# Tuning a minibinder against a flavodoxin domain

The surface this binder covers is a patch of loops, strands and helices on a flavodoxin domain-containing protein. One loop presents a phenylalanine followed by glycine, alanine and threonine, with aspartates and glutamates scattered around it.

Target sequence: MTSQSNHIDQPDSKKSEEGTPSILILYASEMGNTQDIAQKMAEGIRAGGVTPKVKDAFGATADEITDYDAFLFGSGTTGDGELPDEAQDIYDDLDALDLKGVPCAVFGAGDTSYELYCEAVNTIHKKLDDLGADLILPDFKVDFSMSPEEEKQARKLGKQFAEKVRDRMKQSR

The starting design is a helical minibinder of 78 residues that meets this patch with its second and third helices.

Starting binder sequence: MKGMNPGEKAEYRRLVAQIRKMLAVLEPLAKKAKNKNVAKIVKRFKRQLKRDDLSLFMLYKHRQVTAEKIAEVREELA

This is the structural model for those sequences.
């Protein structure tokens, strides 16, 4: 109860140095729709007090995931339900990582006119679950491009992701 | 290269040859820097360039990213 707000208390500055998680957003996007989701997720994560690293999977490797406390993996889906080539490379290499308990989430844009709508998202989700990663958000799937409501939802999910990652880091201590 | 006119096919071949030369520069730099991630990107791009069904847009992207990685590794070695 001691309310001593008028004096300079020790600031809570350690949060910027130790309590701030590092978050990667990795995306594979041919037409830009999945990239747009990644950017809105990043806006939400920033609103949660974390500046995420946003990387195009085209020039990235799975090994980079281990440099972060948590990650999101986004992928578009090809017309036959498969992952884009660069996402497939990362997906295959996930087996070499120790992802047990690592907080993560999956997202992607697809086309509801296809039977295998956002199948890449399902494929990535199952792989991460099989590897024991901690899928802390529902998968976020969009038909083509986001509506304004979906943009708001992506930002909300990004903020929730940052908050949940902080909670997990406190528990793992 | 399906559907490309002769000028587009010539540009395709020129880009592939150019990117291969750039990868030949990048590969020993990545090894010297012990940059395993860039070494994996070199492997991926070499494999992808064996395909003949990439778009010219994708080849320009390969060239851009390869140049960025060369600059990145050179800065690491500086």
């Amino acid at each position: 109860m001691t309310s001593q707000s008028n004096h300079i208390d020790q600031p809570d500055s350690k949060k910027s140095e130790e309590g701030t998680p590092s978050i990667l957003i990795l995306y594979a996007s041919e037409m830009g729709n999945t990239q747009d989701i990644a950017q809105k997720m990043a806006e939400g994560i920033r609103a949660g007090g974390v500046t995420p690293k946003v990387k195009d999977a085209f020039g990235a490797t799975a090994d980079e995931i281990t440099d972060y406390d948590a990650f999101l993996f986004g992928s578009g889906t090809t017309g036959d339900g498969e992952l884009p080539d660069e996402a497939q490379d990362i997906y295959d290499d996930l087996d070499a990582l120790d992802l047990k308990g690592v907080p993560c989430a999956v997202f992607g844009a697809g086309d509801t006119s296809y039977e295998l709508y956002c199948e890449a998202v399902n494929t990535i989700h199952k792989k991460l679950d099989d590897l024991g990663a901690d899928l802390i958000l529902p998968d976020f799937k969009v038909d083509f491009s986001m509506s304004p409501e979906e943009e708001k939802q992506a930002r909300k999910l990004g903020k929730q992701f940052a908050e949940k990652v902080r909670d997990r880091m406190k528990q793992s201590r | 290269m399906k559907g490309m006119n002769p000028g587009e096919k010539a540009e395709y071949r020129r880009l592939v040859a150019q990117i291969r030369k750039m990868l030949a520069v990048l590969e020993p730099l990545a090894k010297k820097a012990k940059n395993k991630n860039v070494a994996k990107i070199v492997k991926r791009f070499k494999r992808q360039l064996k395909r003949d069904d990439l778009s010219l847009f994708m080849l320009y992207k390969h060239r851009q990213v390869t140049a960025e990685k060369i600059a990145e590794v050179r800065e690491e070695l500086a």

Each round applies one or more mutations to the best design so far. All structures and changes in binding here come from a computational model judging predicted interfaces, with nothing measured. Mutated residues always belong to the binder, and their contact partners to the target.

## Round 1: Asn37Ser

Asn37, on helix 2, rests against the target's Thr61 and hydrogen bonds to it. With Asn37Ser, the binder is predicted to hold the target more firmly, and the mutation is carried forward.

Serine keeps the hydrogen bond and gives up the packing. A shorter side chain may be cheaper to hold in place, but the contacts alone do not explain the gain.

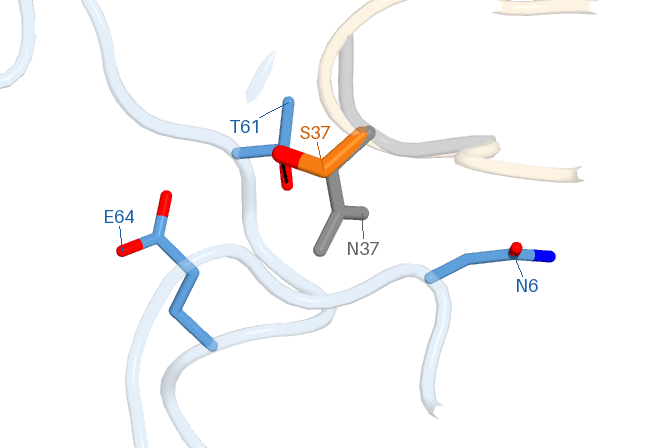
Asn37Ser near Asn6, Thr61 and Glu64, with the old side chain gray, the new one orange and target residues blue. In every panel, a dashed line is a polar contact in that particular model; the text follows the consensus of the predictions, so the two can differ.

## Round 2: Ala33Ser, Lys40Arg and Arg44Leu

Ala33, on helix 1, has no lasting target contact. On helix 2, Lys40 lies against Thr61 and forms salt bridges with Asp63 and Asp93. Arg44 hydrogen bonds to the backbone of Ala57, Phe58 and Ala60, leans on Glu86 and pairs with Asp89.

Honestly, this mutant looks like a big step backward in the model, and it is dropped. No reliable bound arrangement emerges. Leucine can make none of Arg44's polar bonds, a plausible cause, though the three mutations are not separated.

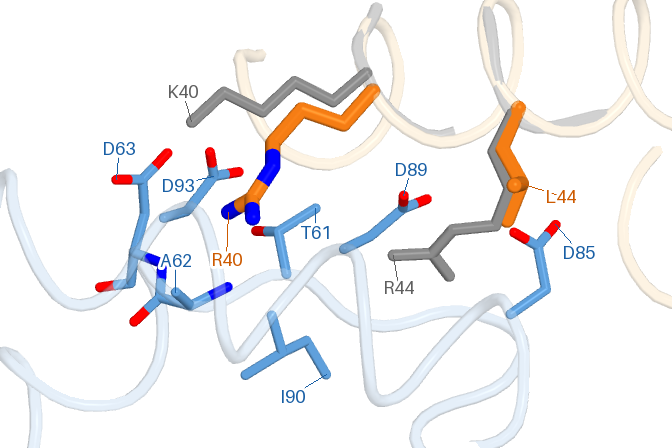
Arg44Leu and Lys40Arg, laid onto the earlier pose, near target Thr61, Asp63, Asp89 and Asp93.

## Round 3: His62Phe

His62, on helix 3, sits against the target's Phe58. The His62Phe variant loses predicted affinity and is set aside.

The new ring still meets Phe58, but the binder's Arg47 and Gln48 both lose their bonds to target Asp85. The cost may therefore be indirect, paid over on helix 2.

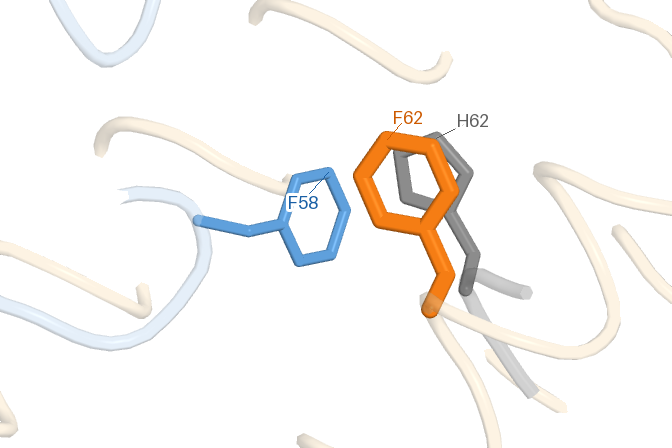
His62Phe beside target Phe58.

## Round 4: Lys36Tyr, Lys40Asn and Glu72Met

Lys36 on helix 2 and Glu72 on helix 3 have no steady partners, while Lys40 reaches Thr61, Asp63 and Asp93. Bearing these substitutions, the binder is expected to bind the target far less strongly, so none is kept.

The model cannot place it with confidence. Removing two positive charges near an acidic surface could weaken the attraction, although no single mutation can be blamed.

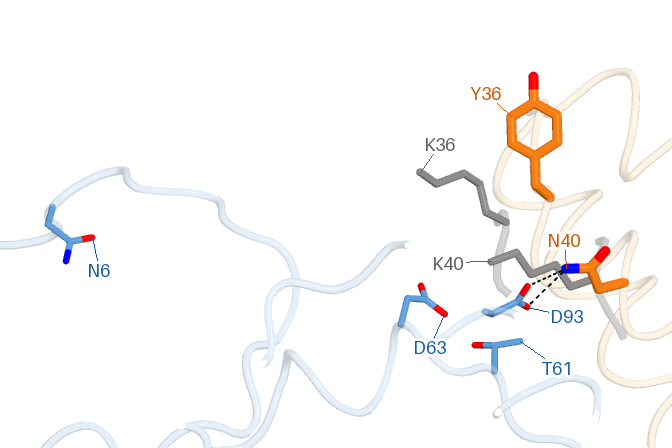
Lys40Asn and Lys36Tyr with target Thr61, Asp63 and Asp93.

## Round 5: Lys34Thr, Asn35His and Val65Ile

The loop residues Lys34 and Asn35 make no regular contact, and Val65, on helix 3, touches Phe58. With these three mutations, the modelled binder holds the target less firmly, and they are discarded.

Ile65 reaches both Phe58 and Gly59. Elsewhere, the binder's Ser37 loses its hydrogen bond to Thr61, and its Arg51 replaces Arg47 and Gln48 at target Asp85. The added contacts may not repay the lost ones.

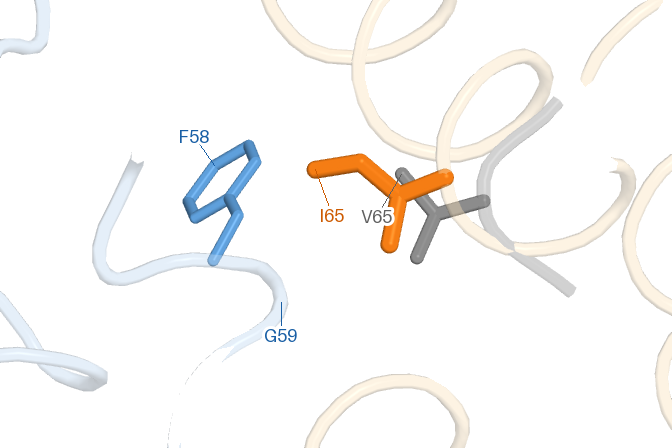
Val65Ile beside target Phe58 and Gly59.

## Round 6: Phe57Gln, His62Phe and Lys69Phe

All three sit on helix 3. Phe57 has no steady partner, His62 touches Phe58, and Lys69 hydrogen bonds to the backbone of Gly59. In the prediction, this mutant looks like an improvement, and it becomes the best design so far.

Gln57 grazes Met31, Phe62 meets Phe58, and Phe69 only brushes Gly59. The binder also shifts: its Arg44 and Gln48 take over from Met58 and Lys61 against target Phe58, and its Ser37 replaces Lys40 at target Asp63. Since His62Phe alone is unfavorable, the benefit probably comes from the other mutations or from the combination reseating the binder.

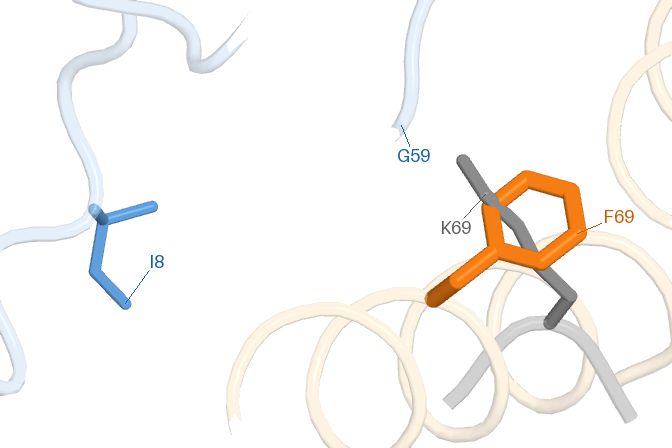
Lys69Phe with target Ile8 and Gly59.

## Round 7: Arg51Asn, Met58Leu and Phe62Asp

Arg51, in the loop after helix 2, forms a salt bridge with the target's Glu30. On helix 3, Met58 touches that same glutamate and Phe62 touches Phe58. This variant loses a great deal of computed affinity and is rejected.

No dependable complex is predicted. Asparagine cannot form the salt bridge, and aspartate brings a negative charge to an aromatic contact on an acidic surface. Either could contribute.

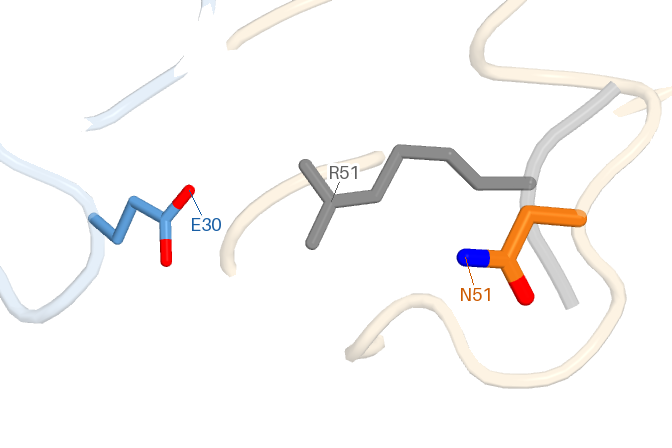
Arg51Asn, laid onto the earlier pose, near target Glu30.

## Round 8: Ala39Glu, Gln48Trp and Val65Thr

On helix 2, Ala39 has no lasting contact, while Gln48 touches Phe58 and hydrogen bonds to Asp85. Val65 lies against Asp56 and Phe58. Bearing these substitutions, the binder is predicted to bind much less strongly, and they are left behind.

Trp48 touches Phe58, Asp85 and Glu86 without the hydrogen bond, Thr65 keeps only Phe58, and Glu39 finds no partner. The binder moves, and its Arg44 loses its packing against Phe58 and Glu86. Tryptophan's bulk might force that movement, though the other mutations may share the blame.

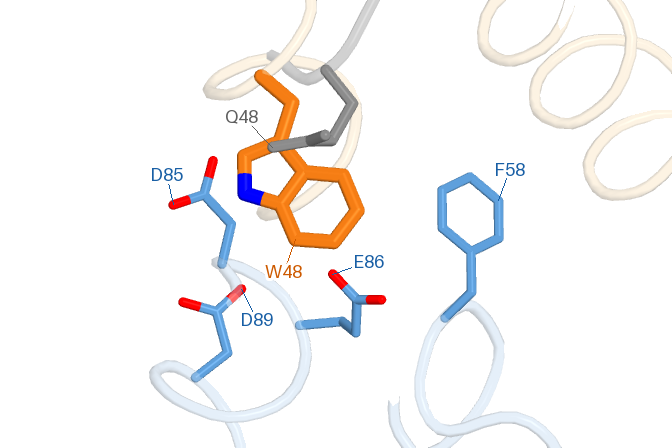
Gln48Trp among target Phe58, Asp85, Glu86 and Asp89.

## Round 9: Arg51Lys

This mutation keeps the positive charge of Arg51, the loop residue paired with target Glu30. With Arg51Lys, the binder is expected to hold the target far less firmly, so arginine stays.

Lysine pairs with Asp85 instead, and the binder shifts. Despite some new contacts, its Ser37 loses the bond to Asp63 and its Arg44 no longer lies against Phe58. Charge alone seems insufficient here: arginine's reach and broad, forked tip may be what secures Glu30.

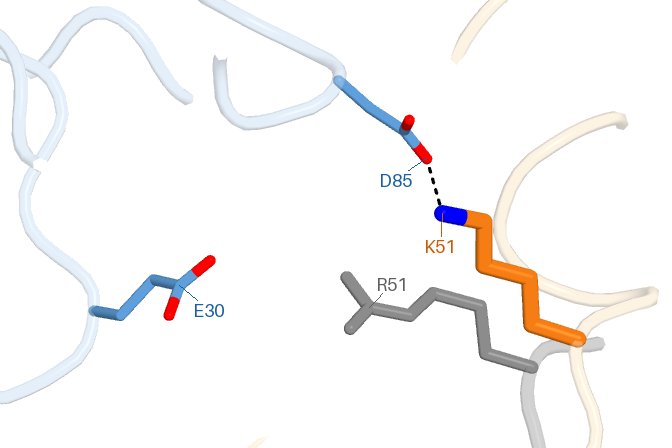
Arg51Lys with target Glu30 and Asp85.

## Round 10: Lys40Asn

In the best design so far, Lys40 rests on Thr61 and pairs with Asp93. Honestly, the Lys40Asn mutant looks like a step backward in the model, and it is not kept.

Asparagine makes no steady contact, probably because it is too short and carries no charge to attract the aspartate.

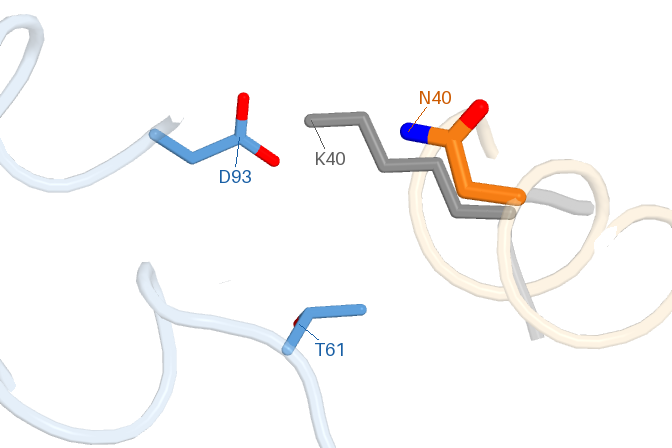
Lys40Asn near target Thr61 and Asp93.

## Round 11: Arg44Gly

Arg44 bonds to the backbone of target Ala57, Phe58 and Ala60, presses against Phe58 and Glu86, and pairs with Asp89. The Arg44Gly variant suffers a large loss of predicted affinity and is discarded.

The model finds no convincing way to dock it. This single mutation suggests that Arg44 is an anchor, tying the target's loop to its acidic helix. Glycine may also loosen the binder's own helix.

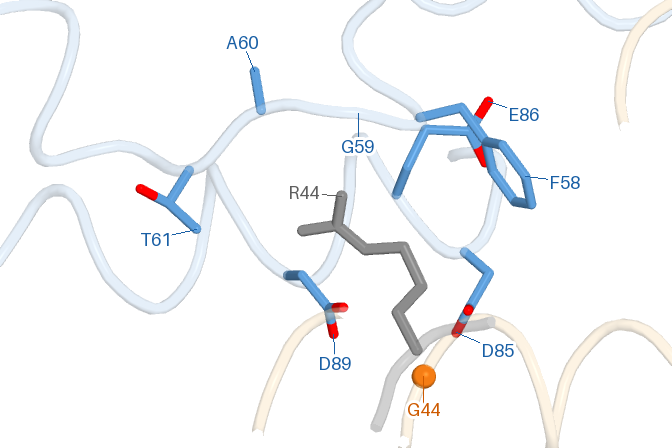
Arg44Gly, laid onto the earlier pose, near target Phe58, Ala60, Glu86 and Asp89.

## Round 12: Lys61Arg

Lys61, on helix 3, hydrogen bonds to the backbone of the target's Ser29. Bearing the Lys61Arg substitution, the binder is predicted to bind more strongly, making this the best design so far.

Arginine trades that bond for salt bridges with Asp56 and Glu86, and it settles against Phe58. Its flat, charged guanidinium group seems well suited to spanning acids beside an aromatic ring.

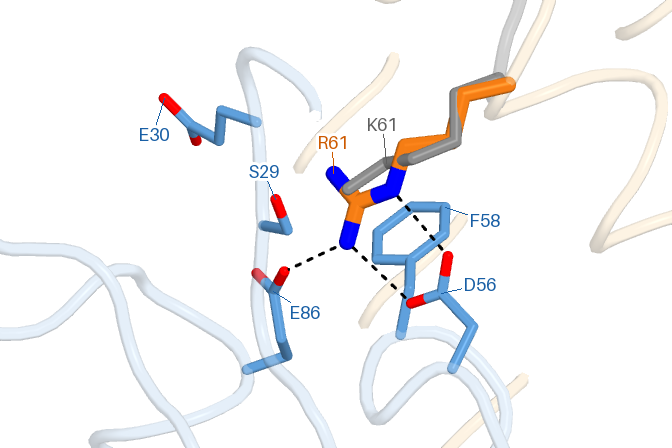
Lys61Arg among target Ser29, Asp56, Phe58 and Glu86.

## Round 13: Arg47Tyr

Arg47, on helix 2, forms salt bridges with Asp85 and Asp89. With Arg47Tyr, the modelled binder holds the target less firmly, so the arginine remains.

Tyrosine finds no steady partner, and the binder's Arg51 also lets go of Glu30. A neutral ring apparently cannot replace a positive charge facing these aspartates.

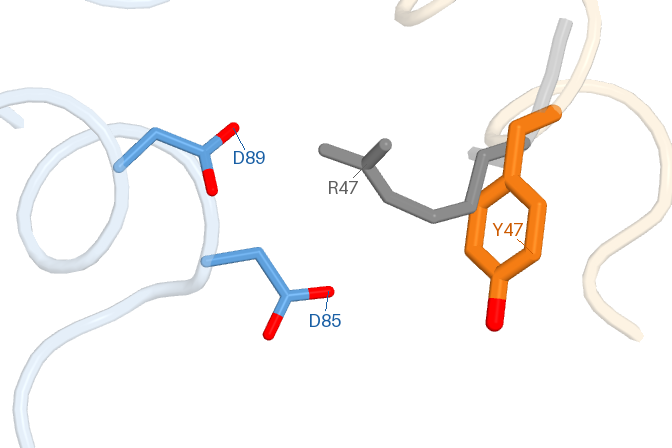
Arg47Tyr near target Asp85 and Asp89.

## Round 14: Arg44His, Arg61Glu and Glu72Gln

Arg44 holds the target's loop backbone and Asp89, Arg61 bridges Asp56 and Glu86, and Glu72 now pairs with Lys55. By the model's estimate, this mutant looks like a major step backward, and it is dropped.

No trustworthy bound structure results. Each mutation could hurt: histidine is shorter than arginine and mostly neutral, Glu61 would face like charges, and Gln72 cannot form a salt bridge.

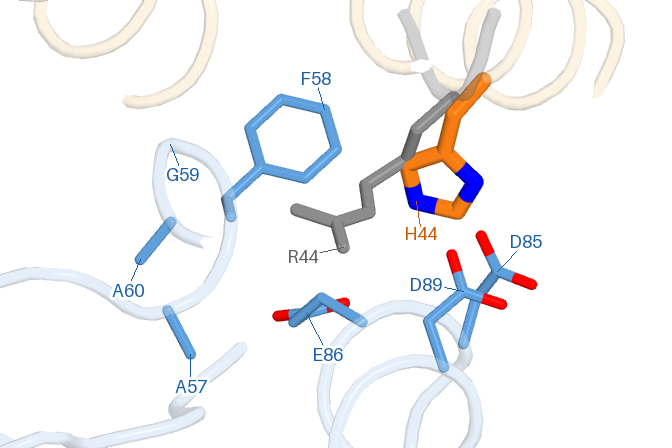
Arg44His, laid onto the earlier pose, near target Ala57, Phe58, Ala60 and Asp89.

## Round 15: Ile41Val

Ile41, on helix 2, lies across the target's Gly59, Ala60 and Thr61. The Ile41Val variant roughly keeps its predicted affinity, and isoleucine stays in place.

Valine, one carbon smaller, touches only Gly59. The extra packing seems to add little.

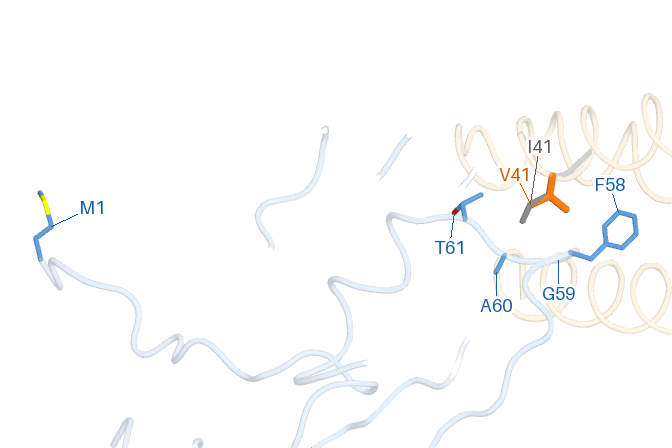
Ile41Val beside target Gly59, Ala60 and Thr61.

## Round 16: Ala24Lys, Ser37Asn and Phe62Gln

Ala24, on helix 1, has no regular contact. Ser37 hydrogen bonds to Thr61 and Asp63, and Phe62 touches Phe58. Bearing these substitutions, the binder is expected to bind with about the same strength, and they are not adopted.

Lys24 finds no partner, Asn37 keeps both hydrogen bonds, and Gln62 still meets Phe58. The binder's Phe45 also gains a contact with Gly59. Preserved contacts may explain the tie, though opposing effects could also cancel.

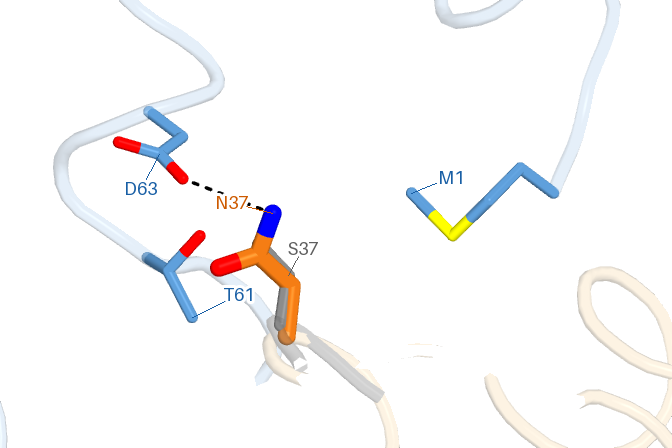
Ser37Asn with target Thr61 and Asp63.

## Round 17: Lys40His

Lys40 still lies on Thr61 and pairs with Asp93. With Lys40His, the binder is predicted to hold the target less firmly, so lysine is retained.

Histidine keeps the Thr61 contact and hydrogen bonds to Asp89, but the salt bridge is gone. As with asparagine, losing the long, charged side chain is the likely cost.

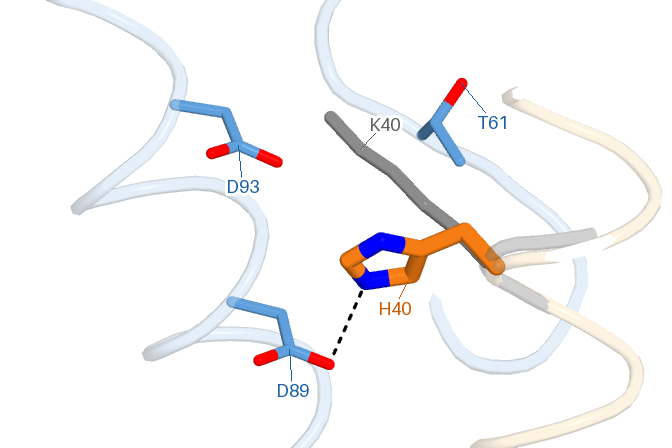
Lys40His near target Thr61, Asp89 and Asp93.

## The best design: Asn37Ser, Phe57Gln, Lys61Arg, His62Phe and Lys69Phe

The overall best design comes from round 12 and includes the mutations from rounds 1 and 6. Its predicted binding is far better than the starting design's, and its interface is modelled with confidence.

Final binder sequence: MKGMNPGEKAEYRRLVAQIRKMLAVLEPLAKKAKNKSVAKIVKRFKRQLKRDDLSLQMLYRFRQVTAEFIAEVREELA

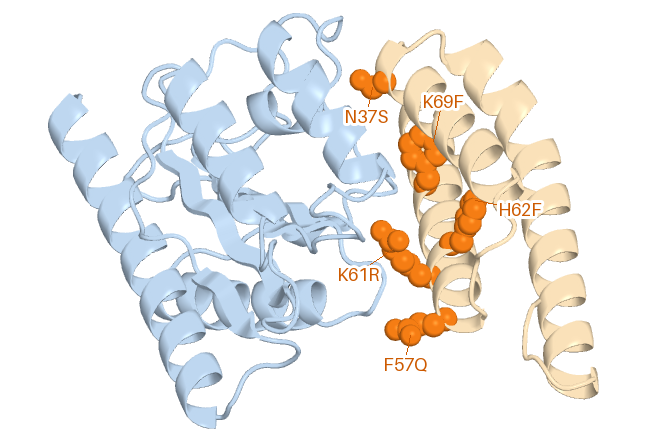
The final complex, with the target pale blue, the binder pale orange and side chains that differ from the start as orange spheres.

## What this target wants

The predictions favor a binder that surrounds the target's Phe58 and meets the nearby acids with long, positive side chains. Arginine is the preferred residue at binder position 44, for the loop backbone and Asp89, and at 47, for Asp85 and Asp89. It also outperforms lysine at 51, facing Glu30, and at 61, facing Asp56 and Glu86. At 40, lysine paired with Asp93 does better than asparagine or histidine.

The binder's Phe45, Gln48, Phe62 and Val65 complete the enclosure of Phe58, and a small hydrogen-bonding residue at 37 suits target Thr61 and Asp63. There is some freedom here: position 41 accepts isoleucine or valine, and the choice at 62 seems to depend on the surrounding design.

The predictions argue against removing Arg44, neutralizing the positive residues at the interface, or treating lysine and arginine as interchangeable. More tentatively, because these come only in combinations, they also disfavor acids at binder positions 61 and 62 and a bulky ring at 48.